Client: I have two sequences, and I want to know what makes the second a better binder for the first.
The target, a rhodanese domain-containing protein from Pseudomonadota: MKHFAAGAMLALFALGLPAQGLAGDVDPASVPEIKRSKLQLYLTPQDAYEIMRKDAAHTLFLDVRTRAEAMYVGMPTMADGLVPYVEHQELMTDWDERRHMYQLMANSDFLPEAESRLKAKGLTKADRVILICRSGDRSARAADLLANAGYTQVYSITDGFEGDAAKDGPQAGQRIVNGWKNAGLPWTYKLEKQKMYFPR
The starting binder, a nanobody, numbered straight along its chain: QVQLVESGGGLVQSGDSLRLSCTASGRPLSGFMTGWYRQAPGKRRELVADITRSGVTLYADSVKGRFTISRDNTKDTVYLQMNSLKPEDTAVYYCNADDVIAGKEYWGKGTQVTVSS

This is the structural model for those sequences.
Amino acid sequence: MKHFAAGAMLALFALGLPAQGLAGDVDPASVPEIKRSKLQLYLTPQDAYEIMRKDAAHTLFLDVRTRAEAMYVGMPTMADGLVPYVEHQELMTDWDERRHMYQLMANSDFLPEAESRLKAKGLTKADRVILICRSGDRSARAADLLANAGYTQVYSITDGFEGDAAKDGPQAGQRIVNGWKNAGLPWTYKLEKQKMYFPR
Amino acid sequence: QVQLVESGGGLVQSGDSLRLSCTASGRPLSGFMTGWYRQAPGKRRELVADITRSGVTLYADSVKGRFTISRDNTKDTVYLQMNSLKPEDTAVYYCNADDVIAGKEYWGKGTQVTVSS
Repeated sequence: MKHFAAGAMLALFALGLPAQGLAGDVDPASVPEIKRSKLQLYLTPQDAYEIMRKDAAHTLFLDVRTRAEAMYVGMPTMADGLVPYVEHQELMTDWDERRHMYQLMANSDFLPEAESRLKAKGLTKADRVILICRSGDRSARAADLLANAGYTQVYSITDGFEGDAAKDGPQAGQRIVNGWKNAGLPWTYKLEKQKMYFPR
Repeated sequence: QVQLVESGGGLVQSGDSLRLSCTASGRPLSGFMTGWYRQAPGKRRELVADITRSGVTLYADSVKGRFTISRDNTKDTVYLQMNSLKPEDTAVYYCNADDVIAGKEYWGKGTQVTVSS
């Protein structure tokens, strides 16, 4: 099973939808376009937690959010490190009108820093890499950068650390839909310096 | 209350194949990370293969390429297809269902696999 190629009875001929452990399974067709990655390897936060509990030695788990996000929102305790896919501009003078936020810039250190963390853990590009961001967009883009660089098993956590914003109801706009924190998985505000990202 | 019953073990020759099955009752198997462990005499129980709730598979290095784990949630059954068996694969094979978040595991009583040379 290379993942998601194995499915349920339904559909067998179906293609595949072995509903094995379906609760928690990520059907690639159900993944929103902005969260899709080239390798089509997706995890729920719970699946990432399960994998790290059983096979952390063969897995590099990276948080690809900004340093400010890790500092103020917290970080999964099981993550091996923070390697931002994008970061804040030094002076933060530009505004993104479409996203209603300060503009973020690509982090040119992303690939070499991810590779450094991979090697430090004794892994190769054939080993498993799991990426988490806020809600699954950036981790999918980061997964594509790694795939283009020869990594063969890069998984994106589609719900991210904080989850998706609710679309309606009294909590519309609040991040209460899925996500590592909302699932009650281990996380901390107390960051470990050796896991952090320092440019240069 | 989850009960796991393994079947499919036996005595085979080196190079043969076997397929183990483990059927769960009590709670749906889809709620667990499920897999197979084995224990040879005098050795610790070791992971053979595991499958997450979302279907991601894990394998011990010693069985990669020869064994395949799969799961059929409509039958609450997890399988281990073991190909190209070697005498070193001789062990009691145990089915495991693990509610990792709740911290609770369930084990079958095991099925013996013996591979003669």
Where does it sit?

Consultant: Mostly on a target helix running from Gln46 to Asp55, with Leu43, Arg128 and Tyr155 on neighbouring strands and Ala23, Gly24 and Asp25 close by. The surface mixes acids (Asp47, Glu50), bases (Arg53, Lys54) and oily or aromatic groups (Leu43, Tyr49, Ile51). In the starting model, the binder's Met33, Asp98 and Glu105 meet target Lys54, its Arg53 and Val100 meet Glu50, Ser54 meets Asp25 and Asp47, and Val56 meets Leu43. Every structure and every verdict here is a model's computed view of the interface, not a laboratory result.

Client: Would Thr52Ser/Asp98Thr be considered an affinity-maturing change? In the baseline, Thr52 lightly touches target Asp47, Glu50 and Ile51, while Asp98 forms a salt bridge with Lys54.

Consultant: No, it is predicted to erode affinity, and by a large margin. The baseline stays as it is. The model no longer settles on a clear placement, so new contacts can't be described. Thr98 cannot form a salt bridge, but with two mutations made together, the loss can't be assigned to either.

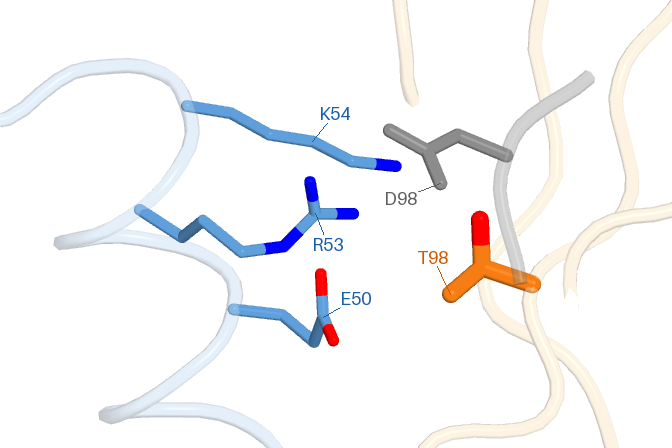
Asp98Thr, with the old side chain in gray, the new one in orange and target residues Glu50, Arg53 and Lys54 in blue. Only one of the repeated predictions is pictured each time, with dashes for its possible hydrogen bonds; the discussion ignores those that don't recur across predictions.

Client: How does the Thr52His mutant compare with the baseline in its affinity for the target? Thr52 is the small CDR2 residue brushing Asp47, Glu50 and Ile51.

Consultant: It is predicted to fall far short, so Thr52 stays. Again the placement is uncertain and His52 has no dependable contacts to report. His is much bulkier than Thr, and my inference is that this spot has little room for it.

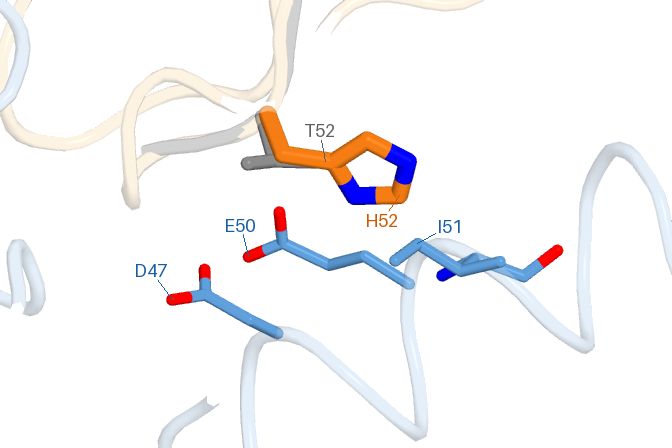
Thr52His laid onto the earlier design's pose, near target Asp47, Glu50 and Ile51.

Client: Does Gly55Pro raise, lower or preserve binding? Gly55 sits in CDR2 and only grazes target Asp25.

Consultant: It lowers predicted binding severely, and Gly55 is kept. No reliable pose emerges for Pro55. Since Gly55 touches so little, the likelier problem is the loop itself: glycine is flexible and proline is rigid, so the change may disturb how CDR2 presents its neighbours.

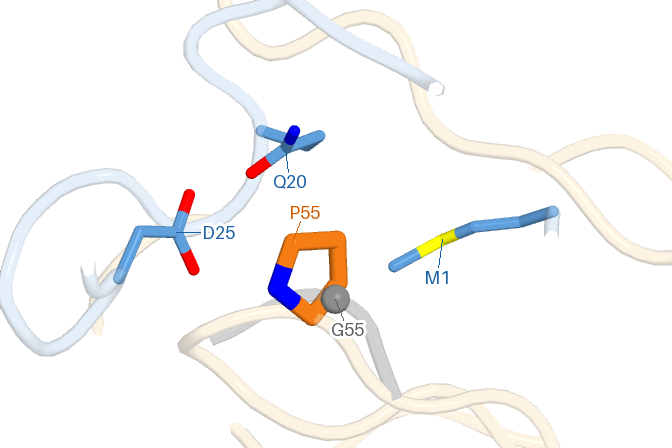
Gly55Pro laid onto the earlier design's pose, with target Met1, Gln20 and Asp25 drawn.

Client: Suppose the baseline acquires Val100Ser/Ile101Tyr. Which way does binding move? Both are in CDR3: Val100 packs against target Tyr49, Glu50 and Arg53, and Ile101 against Tyr49.

Consultant: Probably nowhere; predicted binding stays about flat, and the baseline is unchanged. The pose shifts. Ser100 keeps only light contact with Tyr49 and Glu50, and Tyr101 now lies against Gln46. The backbone hydrogen bond from the binder's Arg53 to Glu50 disappears, while Thr52 packs on Asp47 and Val56 on Tyr155. Gains and losses may roughly cancel, though the pair can't be separated.

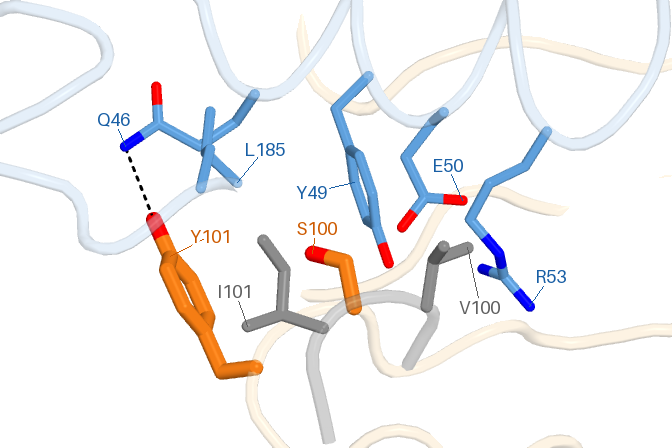
Val100Ser and Ile101Tyr, with target Gln46, Tyr49, Glu50, Arg53 and Leu185 drawn.

Client: Would you expect Thr52Ser alone to loosen this binder's hold on the target? The old Thr52 makes those light contacts with Asp47, Glu50 and Ile51.

Consultant: Yes, the model expects it to loosen the hold greatly, so Thr52 remains. Ser52 has no clearly placed contacts. Ser keeps the hydroxyl but lacks Thr's methyl group, so that small piece of bulk may matter here. This mutation alone is enough for a large predicted loss, which leaves the separate effect of Asp98Thr unknown.

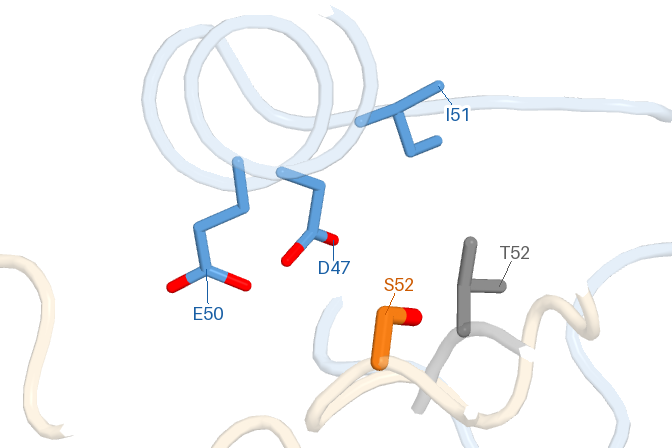
Thr52Ser beside target Asp47, Glu50 and Ile51.

Client: Is Thr52Glu likely to be harmful to binding? It replaces the same Thr52, next to the same three target residues.

Consultant: Yes, likely very harmful by the prediction, and it isn't carried forward. The model can't place Glu52 with any assurance. Glu is larger than Thr and negatively charged, and it would arrive beside the acids Asp47 and Glu50, so repulsion is a plausible contributor.

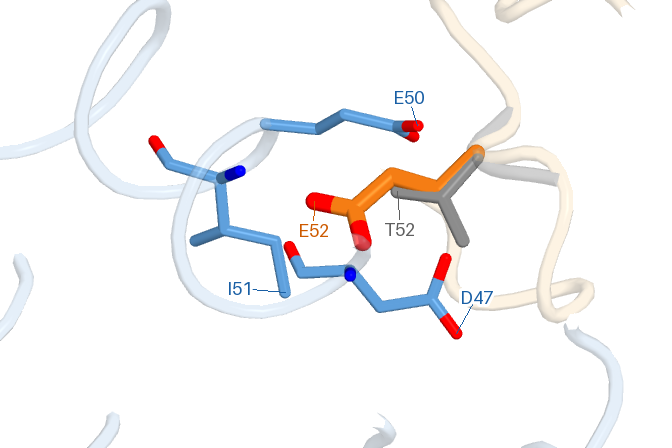
Thr52Glu laid onto the earlier design's pose, facing target Asp47, Glu50 and Ile51.

Client: Would Met33Ile be considered an affinity-maturing change? Met33, in CDR1, packs against target Glu50 and Lys54.

Consultant: No, it is predicted to erode affinity badly, and Met33 stays. Ile33 has no trustworthy contacts in the model. Both residues are oily, so greasiness alone isn't enough. Met is longer and more flexible, and the shorter, branched Ile may not fill the same space.

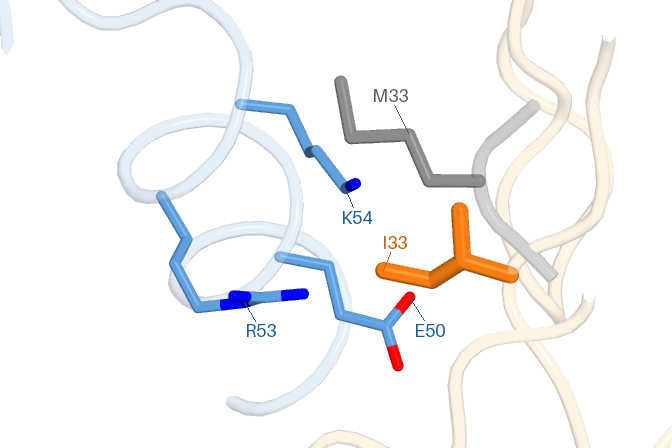
Met33Ile, with target Glu50, Arg53 and Lys54 drawn.

Client: How does the Asp98Ser mutant compare with the baseline? Asp98 packs on target Lys54 and pairs with its charge.

Consultant: It is predicted to match the baseline closely, so nothing is carried forward. Ser98 only skims Glu50 and Lys54, and the salt bridge is gone. The pose shifts too: the binder's Arg53 loses its contacts with Glu50, and Ser54 no longer packs on Asp25. In return, Thr52 packs on Asp47, Val56 on Tyr155 and Ile101 on Gln46. Those new contacts may compensate for the lost charge pair.

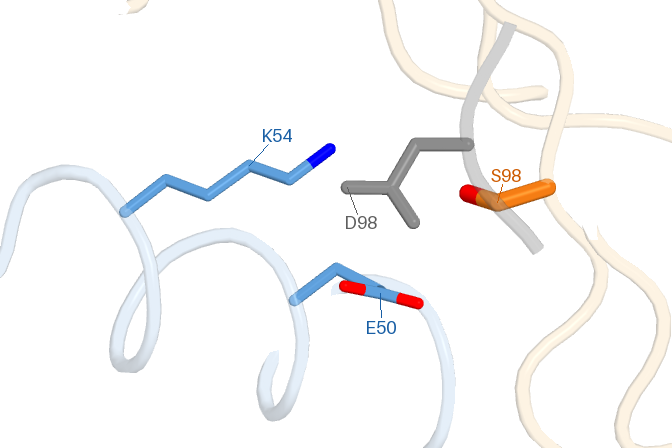
Asp98Ser beside target Glu50 and Lys54.

Client: Does Ser54Thr raise, lower or preserve binding? Ser54, in CDR2, packs on target Asp25 and hydrogen-bonds to Asp47.

Consultant: It lowers predicted binding, clearly though not drastically, and Ser54 is retained. Thr54 keeps the hydrogen bond to Asp47 and packs on that residue as well, but the contact with Asp25 goes and the pose shifts. The hydroxyl is still present, so the added methyl group may simply fit less comfortably.

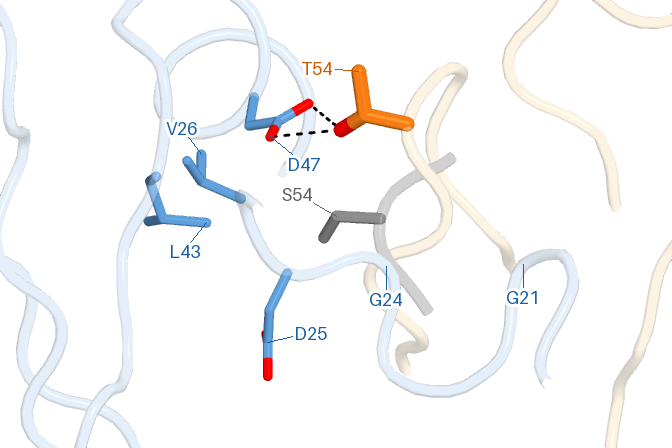
Ser54Thr, with target Gly21, Gly24, Asp25, Val26, Leu43 and Asp47 drawn.

Client: Suppose the baseline acquires Asp50Glu. Which way does binding move? The binder's Asp50, at the start of CDR2, makes light contact with target Lys54.

Consultant: Downward, most likely; the predicted loss is plain, and Asp50 stays. The model gives Glu50 no settled position. The negative charge is the same in both, so attraction to Lys54 can't be the whole story. The longer side chain may be what this position tolerates poorly.

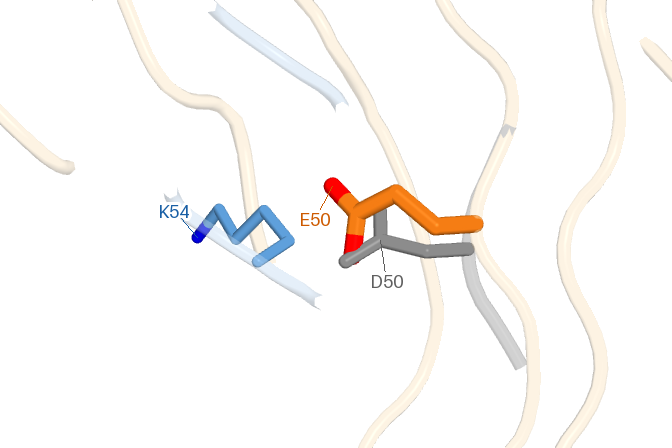
Asp50Glu on the binder, facing target Lys54.

Client: Would you expect Ser30Tyr/Thr52Tyr to loosen the hold? Ser30, in CDR1, has no steady contact with the target, and Thr52 has its light ones with Asp47, Glu50 and Ile51.

Consultant: Yes, the predicted hold loosens greatly, and neither mutation is kept. No dependable contacts appear for either tyrosine. Two large aromatic rings replace two small side chains, so crowding is a reasonable guess, but this mutant can't show which one does the damage.

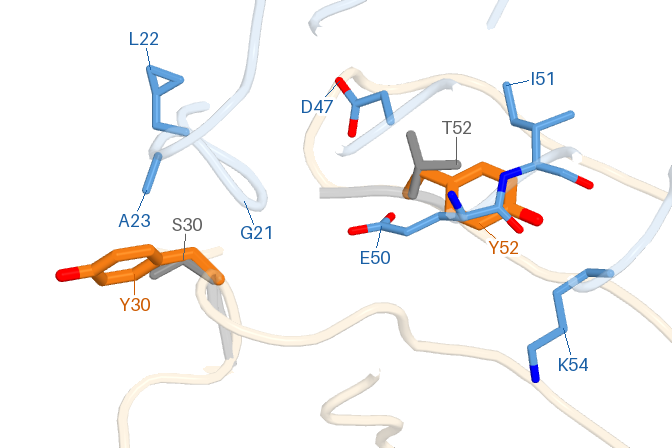
Ser30Tyr and Thr52Tyr laid onto the earlier design's pose, with target Gly21, Leu22, Ala23, Asp47, Glu50, Ile51 and Lys54 drawn.

Client: Is Ser54Lys likely to be harmful? It replaces the serine that meets target Asp25 and Asp47, both of them acids.

Consultant: Yes, likely very harmful by the prediction, so Ser54 stays. Opposite charges might seem inviting here, yet the model finds no firm placement for Lys54 on the binder. Its long side chain may be too large for a place where serine sits close to the target.

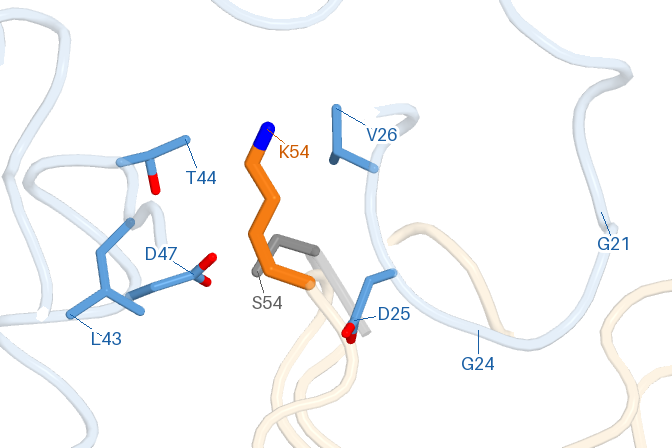
Ser54Lys on the binder, with target Gly21, Gly24, Asp25, Val26, Leu43, Thr44 and Asp47 drawn.

Client: Would Leu58Ile/Gly103Thr be considered an affinity-maturing change? Leu58, at the end of CDR2, lightly touches target Lys54, Asp55 and Arg128. Gly103, in CDR3, has no steady contact.

Consultant: Yes, it is predicted to mature affinity, and both mutations enter the baseline. Ile58 now packs against Ile51, Asp55 and Arg128. Thr103 still has no steady contact, the pose shifts, and Val100 loses its packing on target Arg53. The oily contact between Ile58 and Ile51 may help, but the two mutations came together and the credit can't be divided.

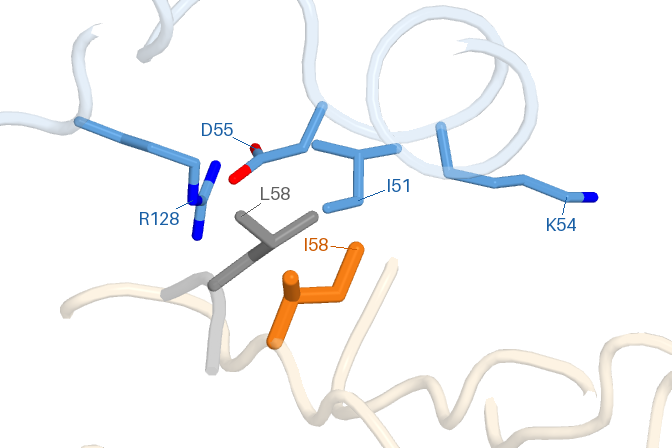
Leu58Ile, with target Ile51, Lys54, Asp55 and Arg128 drawn.

Client: How does Ile58Lys compare with this new baseline? Ile58 is the residue now packed on target Ile51, Asp55 and Arg128.

Consultant: It is predicted to fall far short, and Ile58 stays. Lys58 has no reliable pose. The mutation trades an oily side chain for a positively charged one near Arg128, also positive, and gives up a natural partner for Ile51. Either could contribute.

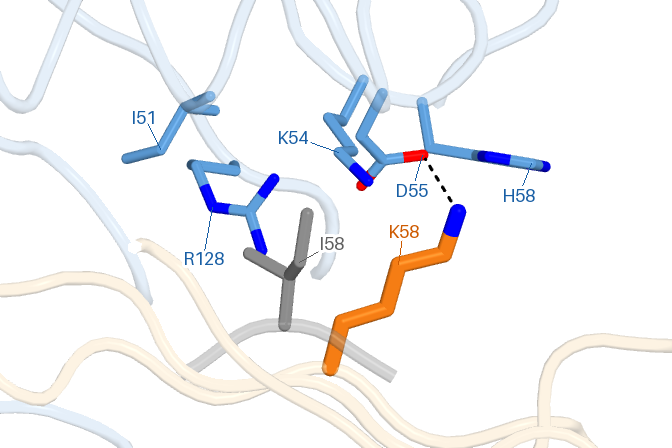
Ile58Lys, with target Ile51, Lys54, Asp55, His58 and Arg128 drawn.

Client: Does Ala102Ile raise, lower or preserve binding? Ala102, in CDR3, has no steady contact with the target.

Consultant: It raises predicted binding, and Ile102 joins Ile58 and Thr103 in the baseline. Ile102 itself makes no steady contact either. Elsewhere, Val56 gains packing on Asp47 while Ser54 loses its packing on Asp25. These contacts don't explain the improvement; an indirect effect on CDR3 is possible, but unproven.

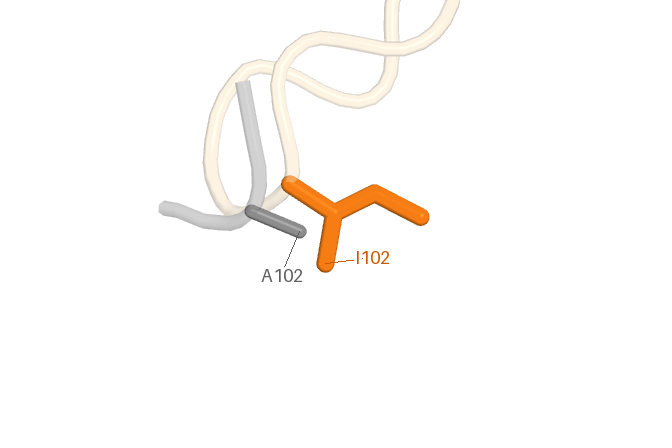
Ala102Ile in CDR3, with no target residue close enough to be drawn.

Client: Suppose the baseline acquires Ile58Val. Which way does binding move? In this baseline, Ile58 packs on target Ile51.

Consultant: Downward, most likely, with a large predicted loss, so Ile58 stays. Val58 isn't placed convincingly. Val is just as oily and branched but one carbon smaller, so the position may depend on how fully Ile fills the space beside Ile51.

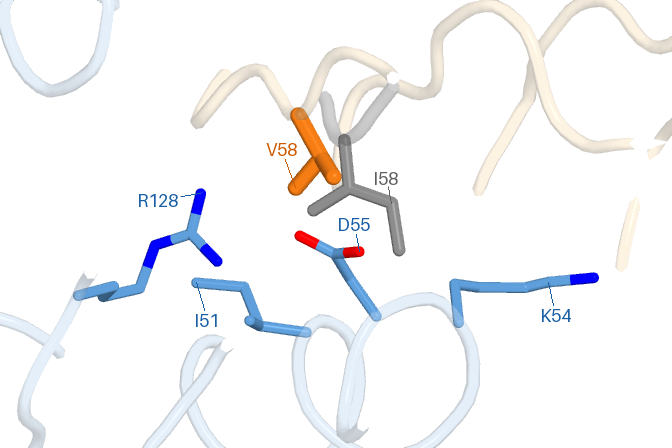
Ile58Val, with target Ile51, Lys54, Asp55 and Arg128 drawn.

Client: Would you expect Ile101Gln/Thr103Trp to loosen the hold? Ile101 has no steady contact in the current baseline, while Thr103 now packs on target Arg53.

Consultant: Yes, the predicted hold loosens greatly, and both original residues remain. Neither Gln101 nor Trp103 has a dependable position. Trp is far bulkier than Thr, and Gln is polar where Ile is oily. Either change could disturb CDR3, and this mutant doesn't tell them apart.

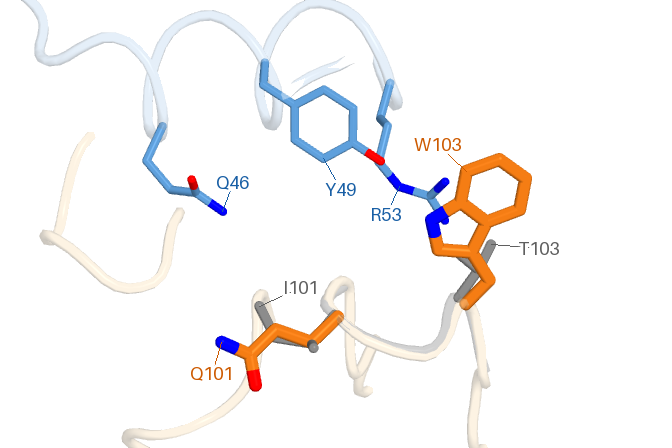
Ile101Gln and Thr103Trp laid onto the earlier design's pose, with target Gln46, Tyr49 and Arg53 drawn.

Client: Is Val56Phe likely to be harmful? Val56, in CDR2, packs on target Leu43 and Asp47.

Consultant: No, likely beneficial by the prediction, and Phe56 enters the baseline. It packs on Gly24, Leu43, Ile51 and Tyr155, giving up Asp47, and Ser54 regains its packing on Asp25. A large, oily aromatic ring plausibly suits this mostly nonpolar patch better than the smaller Val.

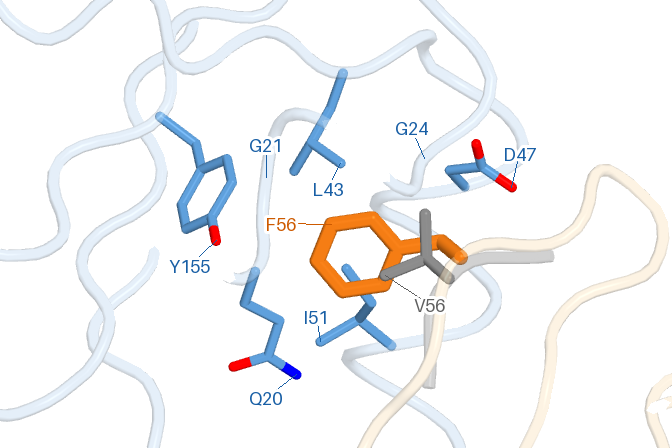
Val56Phe, with target Gln20, Gly21, Gly24, Leu43, Asp47, Ile51 and Tyr155 drawn.

Client: Which design is the overall best, then?

Consultant: The last baseline, which carries Val56Phe, Leu58Ile, Ala102Ile and Gly103Thr. It is predicted to be far better than the start, with a confidently modelled interface.
Best design: QVQLVESGGGLVQSGDSLRLSCTASGRPLSGFMTGWYRQAPGKRRELVADITRSGFTIYADSVKGRFTISRDNTKDTVYLQMNSLKPEDTAVYYCNADDVIITKEYWGKGTQVTVSS

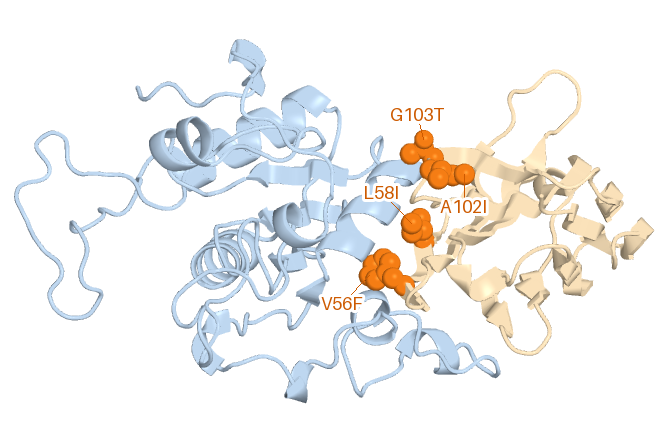
The whole final complex, with the target in pale blue, the binder in pale orange and the side chains that differ from the start as orange spheres.

Client: What does this target want from a binder?

Consultant: The predictions favor a closely fitted CDR2 above all. Position 56 favors a large aromatic side chain, Phe over Val, against Leu43, Ile51 and Tyr155. Position 58 favors Ile, with Val and Lys both much worse; its advantage over Leu is less certain because Gly103Thr came with it. Thr52 is best left alone: Ser, His and Glu each fail singly, and Tyr fails alongside Ser30Tyr. Position 54 favors small Ser near Asp25 and Asp47, over Thr and especially Lys. Keep Gly55 rather than Pro, and Asp50 rather than the longer Glu.

In CDR1, Met33 is favored over Ile against Glu50 and Lys54. In CDR3, acids suit the basic patch: in the final model Asp98 pairs with target Arg53 and Lys54, and Glu105 with Lys54. Still, Asp98Ser held level in the starting design, so that charge looks useful rather than essential, and Glu105 was never varied. Val100 packs on Tyr49, Glu50 and Arg53, but its value is unsettled, since it changed only together with Ile101. Ile102 helps without a contact that explains it, and Thr103 is untested on its own.

What to avoid is adding bulk or charge simply because an opposite charge is nearby. On this surface, the predictions repeatedly favor fit over an extra charge.